# Editing an antibody against a Rhizobium XRE family regulator

The target was an XRE family transcriptional regulator from Rhizobium, possibly a single domain of it.

Target sequence: MIKRIPPHILAAARVAAKLSQEDLAARADVSRHTIMRAEEKGVGLESQVAIEMALKDAGVVIFEAEPDSLLFGIREIKSSD

Starting antibody Fv: VH: EVQLQQSGAELVRPGALVKLSCKASGFKKTFRSVHWVKQRPEQGLELIGWILVRFGVAIYDPKFQDKASITADTSSNTAYLQLSSLTSEDTAVYYCARGNYGYLPYWGQGTTLTVSS VL: DIKMTQSPSSMSASLGESVTITCKASRDVDQENSWYQQKPWKSPKTLIYYTDKLEDGVPSRFSGSGSGQDYSLTISSLESDDTATYYCLQLFYFPLTFGSGTKLELK

Folding the sequences together gives this model.
């Protein structure tokens, strides 16, 4: 099941990936406005998945800290850049 | 000039497997997502699932999780819907639609699948 | 699953009238609502996206509105070519869900 990621977690993941909002928007193939919305109040699932995959390609993964906790963590991985 | 061209009609037996295709042409960029939609005779539209083409991630409506497999080939700009263990309930027109995050601007012409014993 | 309750299921109207079709979402879908027209034996055609944005080539007599859980499509100055089935769609929650459709006939 795909869960909604809190806006502050998305913002933290982007910063951890060393990406500007514009950089992330280009990688996720969404508008910068979409990234701004995602980090302020959230976006729909299609946009969230695109953002998550762009972050993963840039070396950052968001994961649920514990099953059904609604607590999320951020992990660095090897970038596919 | 922008087109989603779907593969031709299929007549198959119960229990068979079929793979439907949806080829995009005339787009300036590779398509972002492709959705597959089922419409049974004289019924409404029902989403099967979608694939986020750039990343190869497919997401399914739980009703279709064990029925459908969605893939894409970016080099040919083609998406696929594979349906398995076919029954009469799978008799329908299947549409592909190109997503643009938040709506479905382009639709294919539909592929008629008939499952008969 | 998010349910899109579309009403009415069918309607008749006269040329030149205005009609409104509604969809109520079971949860707030943050204006990620779109509207589609489908004529017999044809694939759906996009009319409205992001609740109130008109798709290129769609006449301005089609309009959309809404927020939160409540969305509508209005067709003003009805023409015979508007005979079709209309569907709403939400794309904010998984799974993405269509309304059940509204069949519009012109007298």
């Amino acid at each position: 099941m795909i869960k909604r990621i809190p806006p502050h977690i998305l913002a933290a993941a982007r910063v951890a990936a060393k990406l500007s909002q514009e950089d992330l928007a280009a990688r996720a193939d969404v508008s910068r406005h979409t990234i701004m919305r995602a980090e302020e109040k959230g976006v729909g699932l299609e946009s969230q998945v695109a953002i998550e995959m762009a972050l993963k390609d840039a070396g950052v993964v968001i994961f649920e800290a514990e099953p059904d906790s609604l607590l999320f963590g951020i992990r660095e991985i090897k970038s596919s850049d | 000039e922008v087109q989603l061209q779907q593969s031709g009609a299929e007549l198959v037996r119960p229990g068979a497997l079929v793979k439907l295709s949806c080829k995009a042409s005339g787009f300036k960029k590779t398509f972002r997502s492709v959705h597959w939609v089922k419409q049974r005779p004289e019924q409404g539209l029902e989403l099967i699932g979608w694939i986020l083409v750039r990343f190869g991630v497919a997401i399914y409506d739980p009703k279709f999780q064990d029925k459908a497999s969605i893939t894409a080939d970016t080099s040919s700009n083609t998406a696929y819907l594979q349906l398995s263990s076919l029954t009469s309930e799978d008799t329908a027109v299947y549409y592909c639609a190109r997503g643009n995050y938040g709506y479905l601007p382009y639709w294919g012409q539909g592929t008629t699948l008939t499952v008969s014993s | 699953d998010i349910k899109m309750t579309q009403s009415p299921s069918s309607m008749s109207a006269s040329l030149g009238e205005s009609v409104t079709i509604t969809c109520k979402a079971s949860r707030d879908v943050d204006q990620e609502n779109s509207w589609y027209q489908q004529k017999p034996w044809k694939s759906p055609k996009t009319l409205i996206y992001y609740t109130d944005k008109l798709e290129d080539g769609v006449p301005s007599r089609f309009s959309g509105s809404g927020s939160g859980q409540d969305y509508s499509l209005t067709i003003s100055s009805l023409e015979s070519d508007d005979t079709a089935t209309y569907y709403c769609l939400q794309l904010f929650y998984f799974p993405l869900t269509f309304g059940s459709g509204t069949k519009l006939e012109l007298k």

The site centred on the target helix carrying Glu46, Val49, Ala50 and Met53, with Ile2, Arg4, Arg27 and Gly44 around it. Binder residues are marked HC (heavy chain) or LC (light chain), and unmarked residues belong to the target. Numbering runs sequentially along each chain.

All structures and binding effects here were computed, not measured. Each variant was compared with the parent sequence, the best design up to that point.

## 1. HC L52I

HC Leu52, in CDR-H2, packed against Val49 and Ala50. Introducing isoleucine was predicted to weaken binding. The variant had no reliable pose, so the cause is uncertain, but branching nearer the backbone may have fitted poorly.

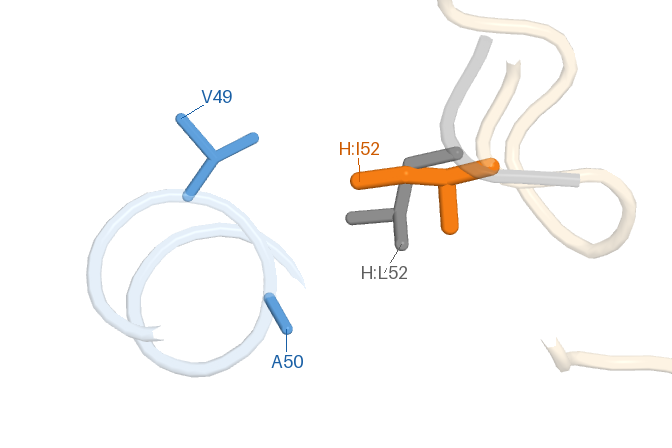
HC L52I beside Val49 and Ala50, with the old side chain gray, the new one orange and target residues blue. Throughout, dashed lines are the polar contacts of just the one model drawn; the text follows the consensus of the predictions, so the two can differ.

## 2. LC F94H

LC Phe94, in CDR-L3, only grazed Leu45. With histidine, the binder ranked far above the parent in predicted binding, and the edit was carried forward.

LC His94 packed on Ile2. Elsewhere, HC Trp50 reached Leu45, LC Glu32 settled against Gly44, and LC Tyr50 hydrogen-bonded to Arg37. The smaller ring may have let both chains sit closer.

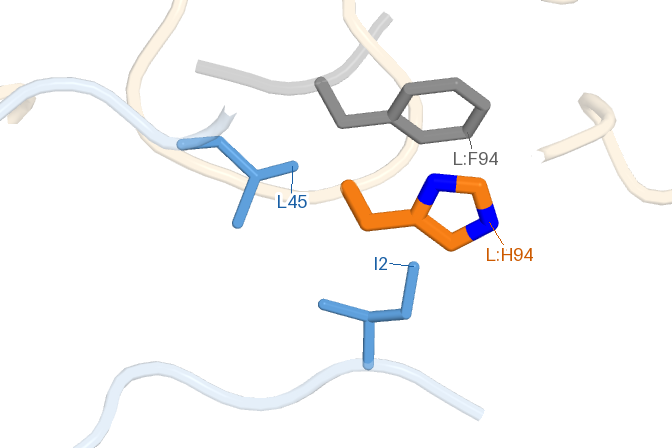
LC F94H with Ile2 and Leu45.

## 3. HC R54Q and LC H94I

HC Arg54, in CDR-H2, hydrogen-bonded to the Arg27 backbone and lay against Asp29, while LC His94 touched Ile2. The pair of edits seemed to hurt predicted binding badly. No dependable pose emerged, and neither edit could be blamed alone.

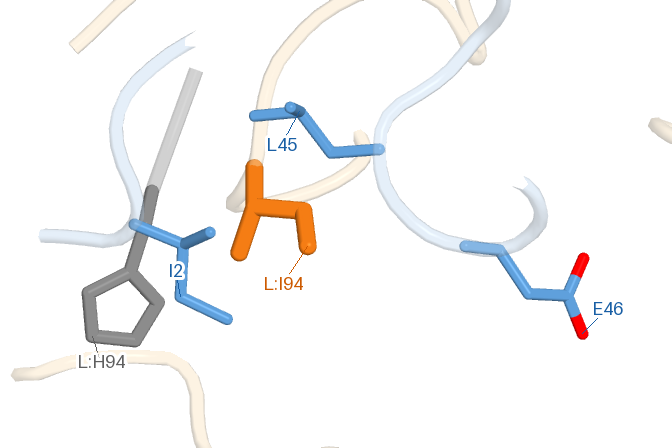
LC H94I with Ile2, Leu45 and Glu46.

## 4. HC F31K

HC Phe31, in CDR-H1, had no consistent contact. The short version for lysine: likely no change in binding, so the parent stayed. HC Lys31 brushed Asp29, while HC Arg54 stopped packing there. The position was probably too peripheral to matter much.

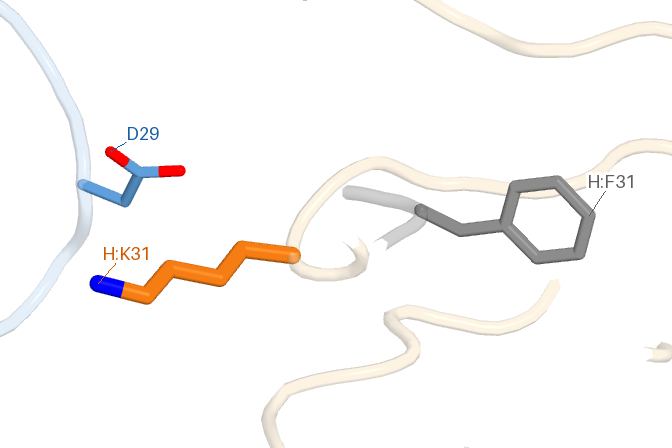
HC F31K near Asp29, with the old binder laid onto the new pose.

## 5. HC F55M

HC Phe55, in CDR-H2, covered Ala50, Met53 and Ala54. According to the structural model, methionine sharply decreased binding.

HC Met55 no longer reached Ala54. HC Arg54 traded its Arg27 backbone bond for a salt bridge to Asp29, and LC Glu32 lost Gly44. A flexible chain probably could not replace a flat ring on this nonpolar patch.

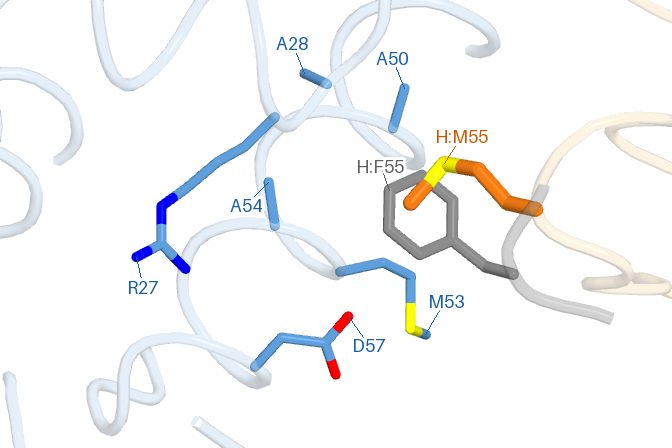
HC F55M with Ala50, Met53, Ala54 and their neighbours.

## 6. HC F55Q

Glutamine replaced the same ring over Ala50, Met53 and Ala54. Carrying it, the modelled complex appeared far less stable.

HC Gln55 merely skimmed Ala28, Asp29 and Ala50. Backbone hydrogen bonds from LC Leu91 to Leu45 and LC Phe92 to Arg4 also disappeared. A polar amide likely suited the patch poorly, loosening the wider interface.

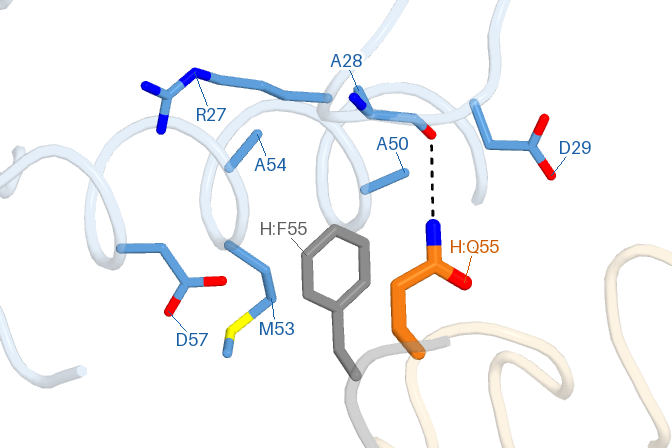
HC F55Q with Ala28, Asp29, Ala50, Met53 and Ala54.

## 7. HC S33R

HC Ser33, in CDR-H1, touched and hydrogen-bonded to Glu46. Putting arginine there was predicted to weaken binding greatly.

HC Arg33 formed a salt bridge with Glu46, and HC Arg32 packed on Asp29, but HC Trp50 lost Leu45. The added bulk may have cost more than the charge pairing returned.

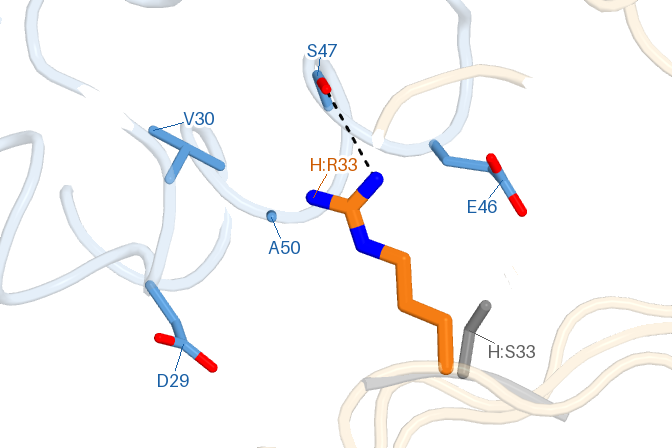
HC S33R with Glu46 and nearby Asp29, Val30, Ser47 and Ala50.

## 8. HC R32N and HC S33R

HC Arg32 hydrogen-bonded to the Asp29 backbone, and HC Ser33 to Glu46. With both edits, the binder likely ranked far below the parent.

HC Asn32 bonded to Asp29, and salt bridges joined HC Arg33 to Glu46 and LC Glu32 to Arg37. HC Phe55, however, shifted from Ala50 toward Asp57. Shortening the neighbour apparently did not rescue HC Arg33.

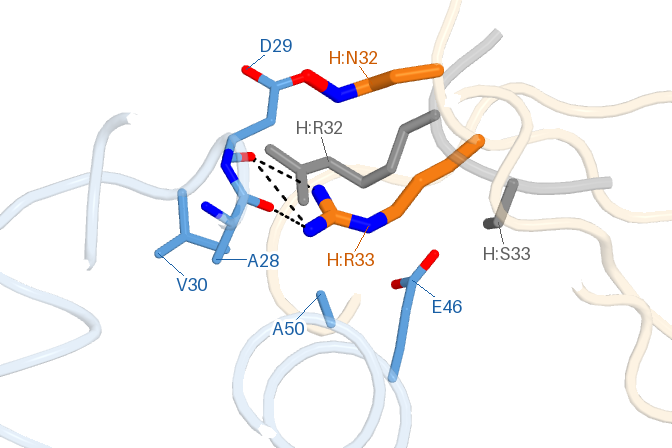
HC R32N and HC S33R with Asp29 and Glu46.

## 9. LC Y93Q

LC Tyr93, in CDR-L3, rested against Arg4. Glutamine seemed to hurt modelled binding severely.

LC Gln93 left Arg4 and barely reached Leu45. HC Arg32 gained bonds to Glu46 and Ser47, but HC Trp50 lost Leu45 and LC Glu32 lost Gly44. Arg4 may need a more hydrophobic surface to lie against.

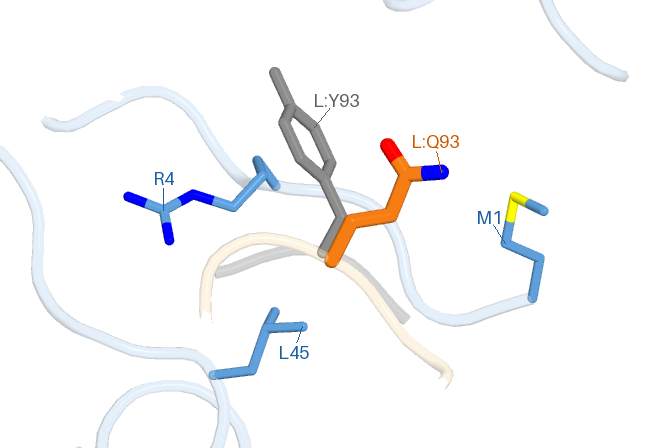
LC Y93Q with Met1, Arg4 and Leu45.

## 10. HC L52F and HC G99Q

HC Leu52 sat on Val49 and Ala50, and HC Gly99, in CDR-H3, grazed Glu46. In short, the prediction was much worse binding. Both edits added bulk, so crowding was plausible, but without a trustworthy pose the cause stayed open.

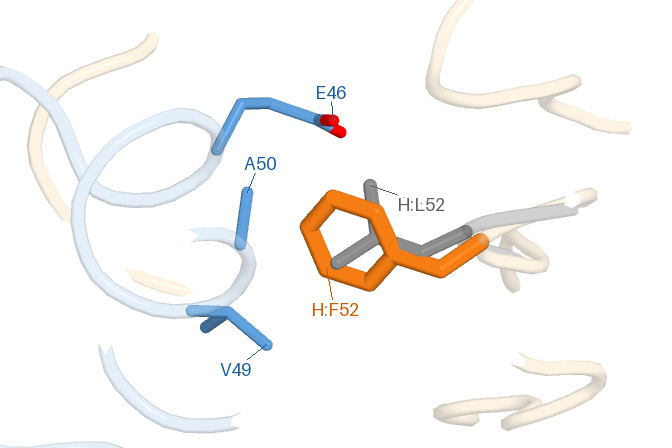
HC L52F with Glu46, Val49 and Ala50.

## 11. HC S33N and HC G99A

HC Ser33 bonded to Glu46, which HC Gly99 touched lightly. In the structural model, these edits left binding about the same, and they were not kept.

HC Asn33 preserved the hydrogen bond, and HC Ala99 remained a glancing contact. HC Trp50 again lost Leu45, so that loss alone probably did not explain the HC S33R result. Modest, uncharged additions appeared tolerable here.

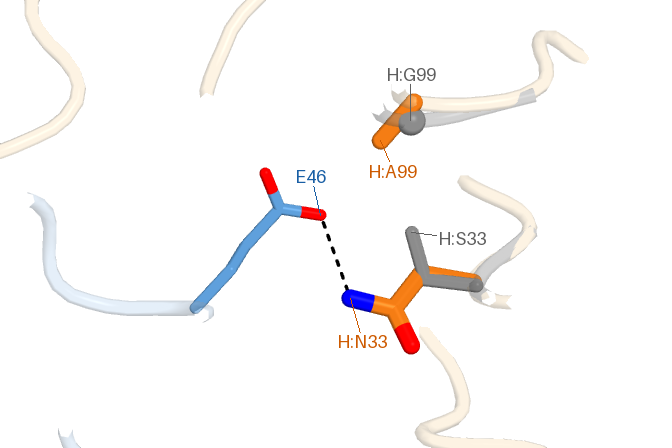
HC S33N and HC G99A around Glu46.

## 12. HC R54Y

HC Arg54 engaged the Arg27 backbone and Asp29. With tyrosine in its place, the predicted complex looked much less stable.

HC Tyr54 found no lasting contact, and CDR-L3 lost packing on Ile2, Arg4 and Leu45. Arginine's long reach and positive charge probably suited the backbone carbonyls at this helix end.

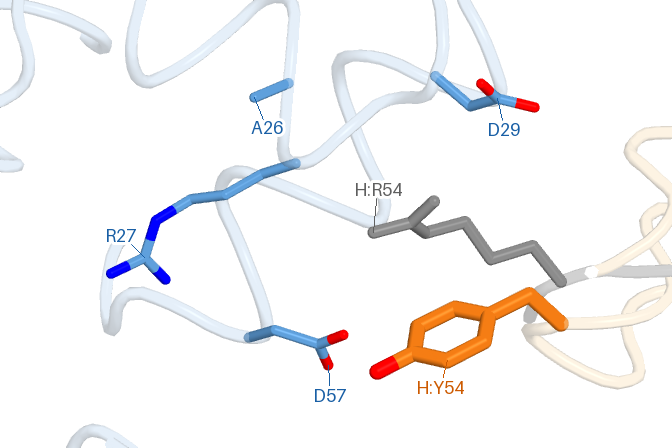
HC R54Y with Ala26, Arg27, Asp29 and Asp57.

## 13. HC R54F

Phenylalanine replaced the same arginine beside Arg27 and Asp29. Introducing it was expected to weaken binding substantially.

HC Phe54 packed on Asp29 but could not donate a side-chain hydrogen bond, and the link from LC Leu91 to the Leu45 backbone vanished. Packing alone seemed a poor substitute.

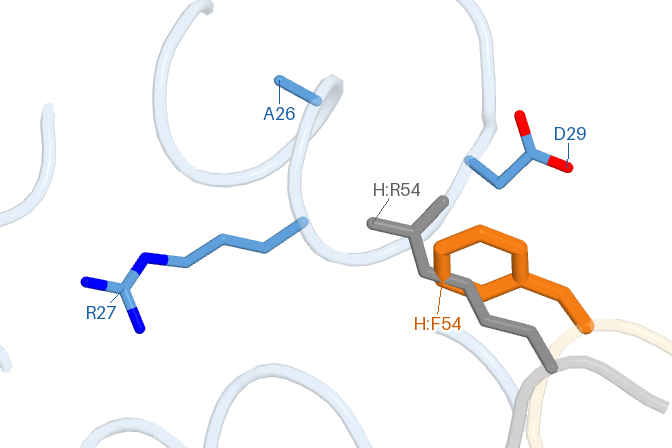
HC R54F with Ala26, Arg27 and Asp29.

## 14. HC H35R

HC His35, in CDR-H1, made slight contact with Glu46. With arginine, the binder fell far below the parent in predicted binding.

HC Arg35 formed a salt bridge with Glu46, so the contacts did not explain the drop. As at HC position 33, arginine may have been too large.

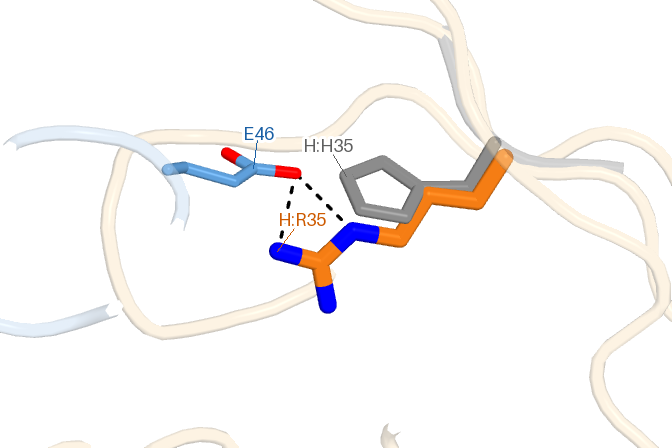
HC H35R beside Glu46.

## 15. HC F55K

HC Phe55 lay across Ala50, Met53 and Ala54. Lysine seemed very damaging to predicted binding. No convincing pose was found, though a flexible, charged side chain would be expected to suit this patch poorly.

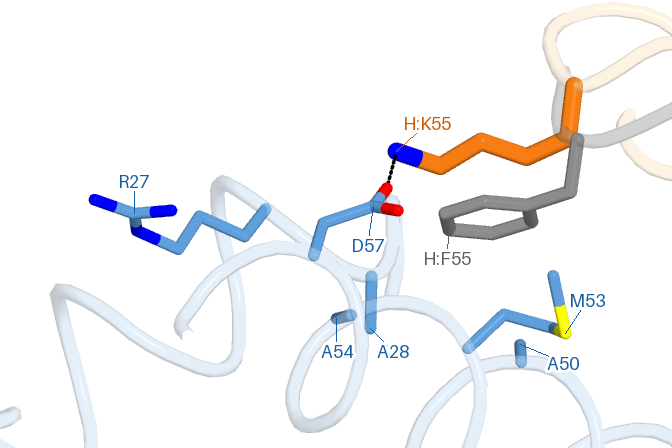
HC F55K with Ala50, Met53, Ala54 and their neighbours.

## 16. HC G102D and HC Y103H

In CDR-H3, HC Gly102 grazed Glu46 and HC Tyr103 had no regular contact. The short version: likely better binding. Both edits entered the parent sequence.

HC Asp102 packed on Gly44 and Glu46 and hydrogen-bonded to Ser47 and the backbone of Leu45, Glu46 and Ser47. A helix's first turn exposes backbone NH groups, and capping them may have outweighed the like charge of Glu46. HC His103 still made no consistent contact, but neither edit was tested alone.

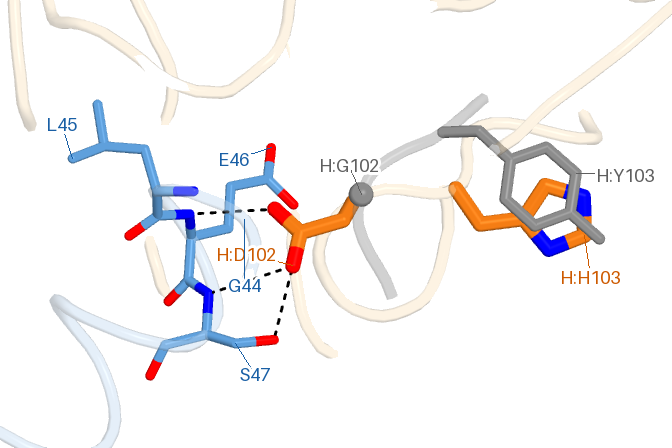
HC G102D and HC Y103H with Gly44, Leu45, Glu46 and Ser47.

## 17. HC F31K and LC D30E

HC Phe31 had no steady partner, while LC Asp30, in CDR-L1, formed a salt bridge with Lys41. According to the model, the edits left binding essentially unaffected, and the parent stayed.

HC Lys31 remained unengaged, and LC Glu30 only brushed Lys41. That salt bridge probably contributed little.

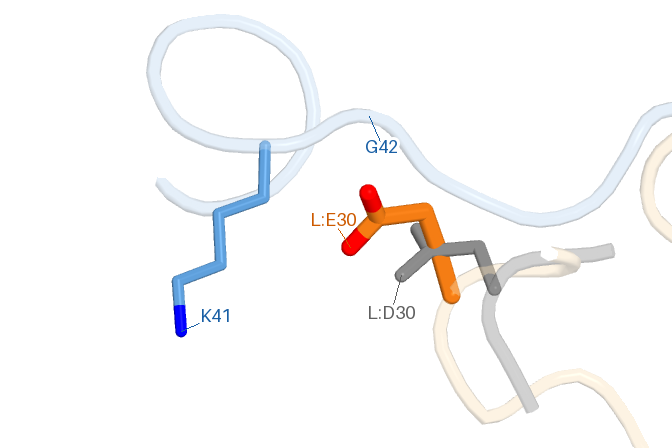
LC D30E with Lys41 and Gly42.

## 18. LC Y93M and LC L96I

In CDR-L3, LC Tyr93 packed on Arg4 and LC Leu96 on Leu45. Carrying both edits, the modelled complex appeared as stable as the parent, which was retained.

LC Met93 kept Arg4, and LC Ile96 touched Leu45 and Glu46, although LC Asp30 lost its salt bridge. Unlike glutamine, methionine may have supplied enough hydrophobic surface for Arg4.

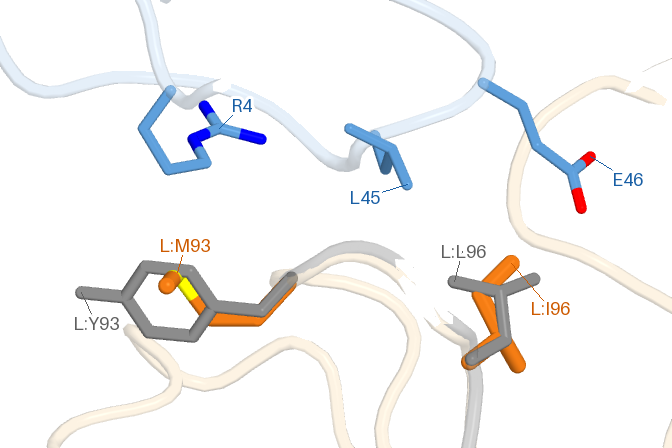
LC Y93M and LC L96I with Arg4, Leu45 and Glu46.

## What this target wants

The best design was variant 16, combining LC F94H, HC G102D and HC Y103H. Its predicted binding was far better than the starting design's, with a confidently modelled interface.

Final sequence: VH: EVQLQQSGAELVRPGALVKLSCKASGFKKTFRSVHWVKQRPEQGLELIGWILVRFGVAIYDPKFQDKASITADTSSNTAYLQLSSLTSEDTAVYYCARGNYDHLPYWGQGTTLTVSS VL: DIKMTQSPSSMSASLGESVTITCKASRDVDQENSWYQQKPWKSPKTLIYYTDKLEDGVPSRFSGSGSGQDYSLTISSLESDDTATYYCLQLFYHPLTFGSGTKLELK

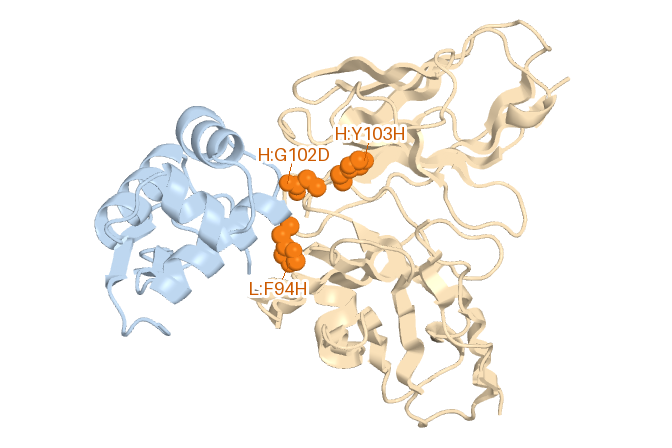
The final complex, with the target pale blue, the binder pale orange and side chains changed from the start as orange spheres.

The predictions favored hydrophobic cover along the target helix: HC Trp50 on Leu45 and Val49, HC Leu52 on Val49 and Ala50, and the HC Phe55 ring on Ala50, Met53 and Ala54. At the neighbouring helix end, they favored HC Arg54 bonding to the Ala26 and Arg27 backbone.

Around Glu46, they favored compact hydrogen-bonding side chains at HC 33 and 35, plus HC Asp102, introduced alongside HC His103, against the helix's first turn. On the light chain, they favored LC His94 against Ile2 and Leu45, and a largely hydrophobic side chain at LC 93 against Arg4.

The predictions argued against replacing HC Leu52, HC Arg54 or HC Phe55, and against arginine at HC 33 or 35. A new salt bridge to Glu46 was not enough to improve predicted binding.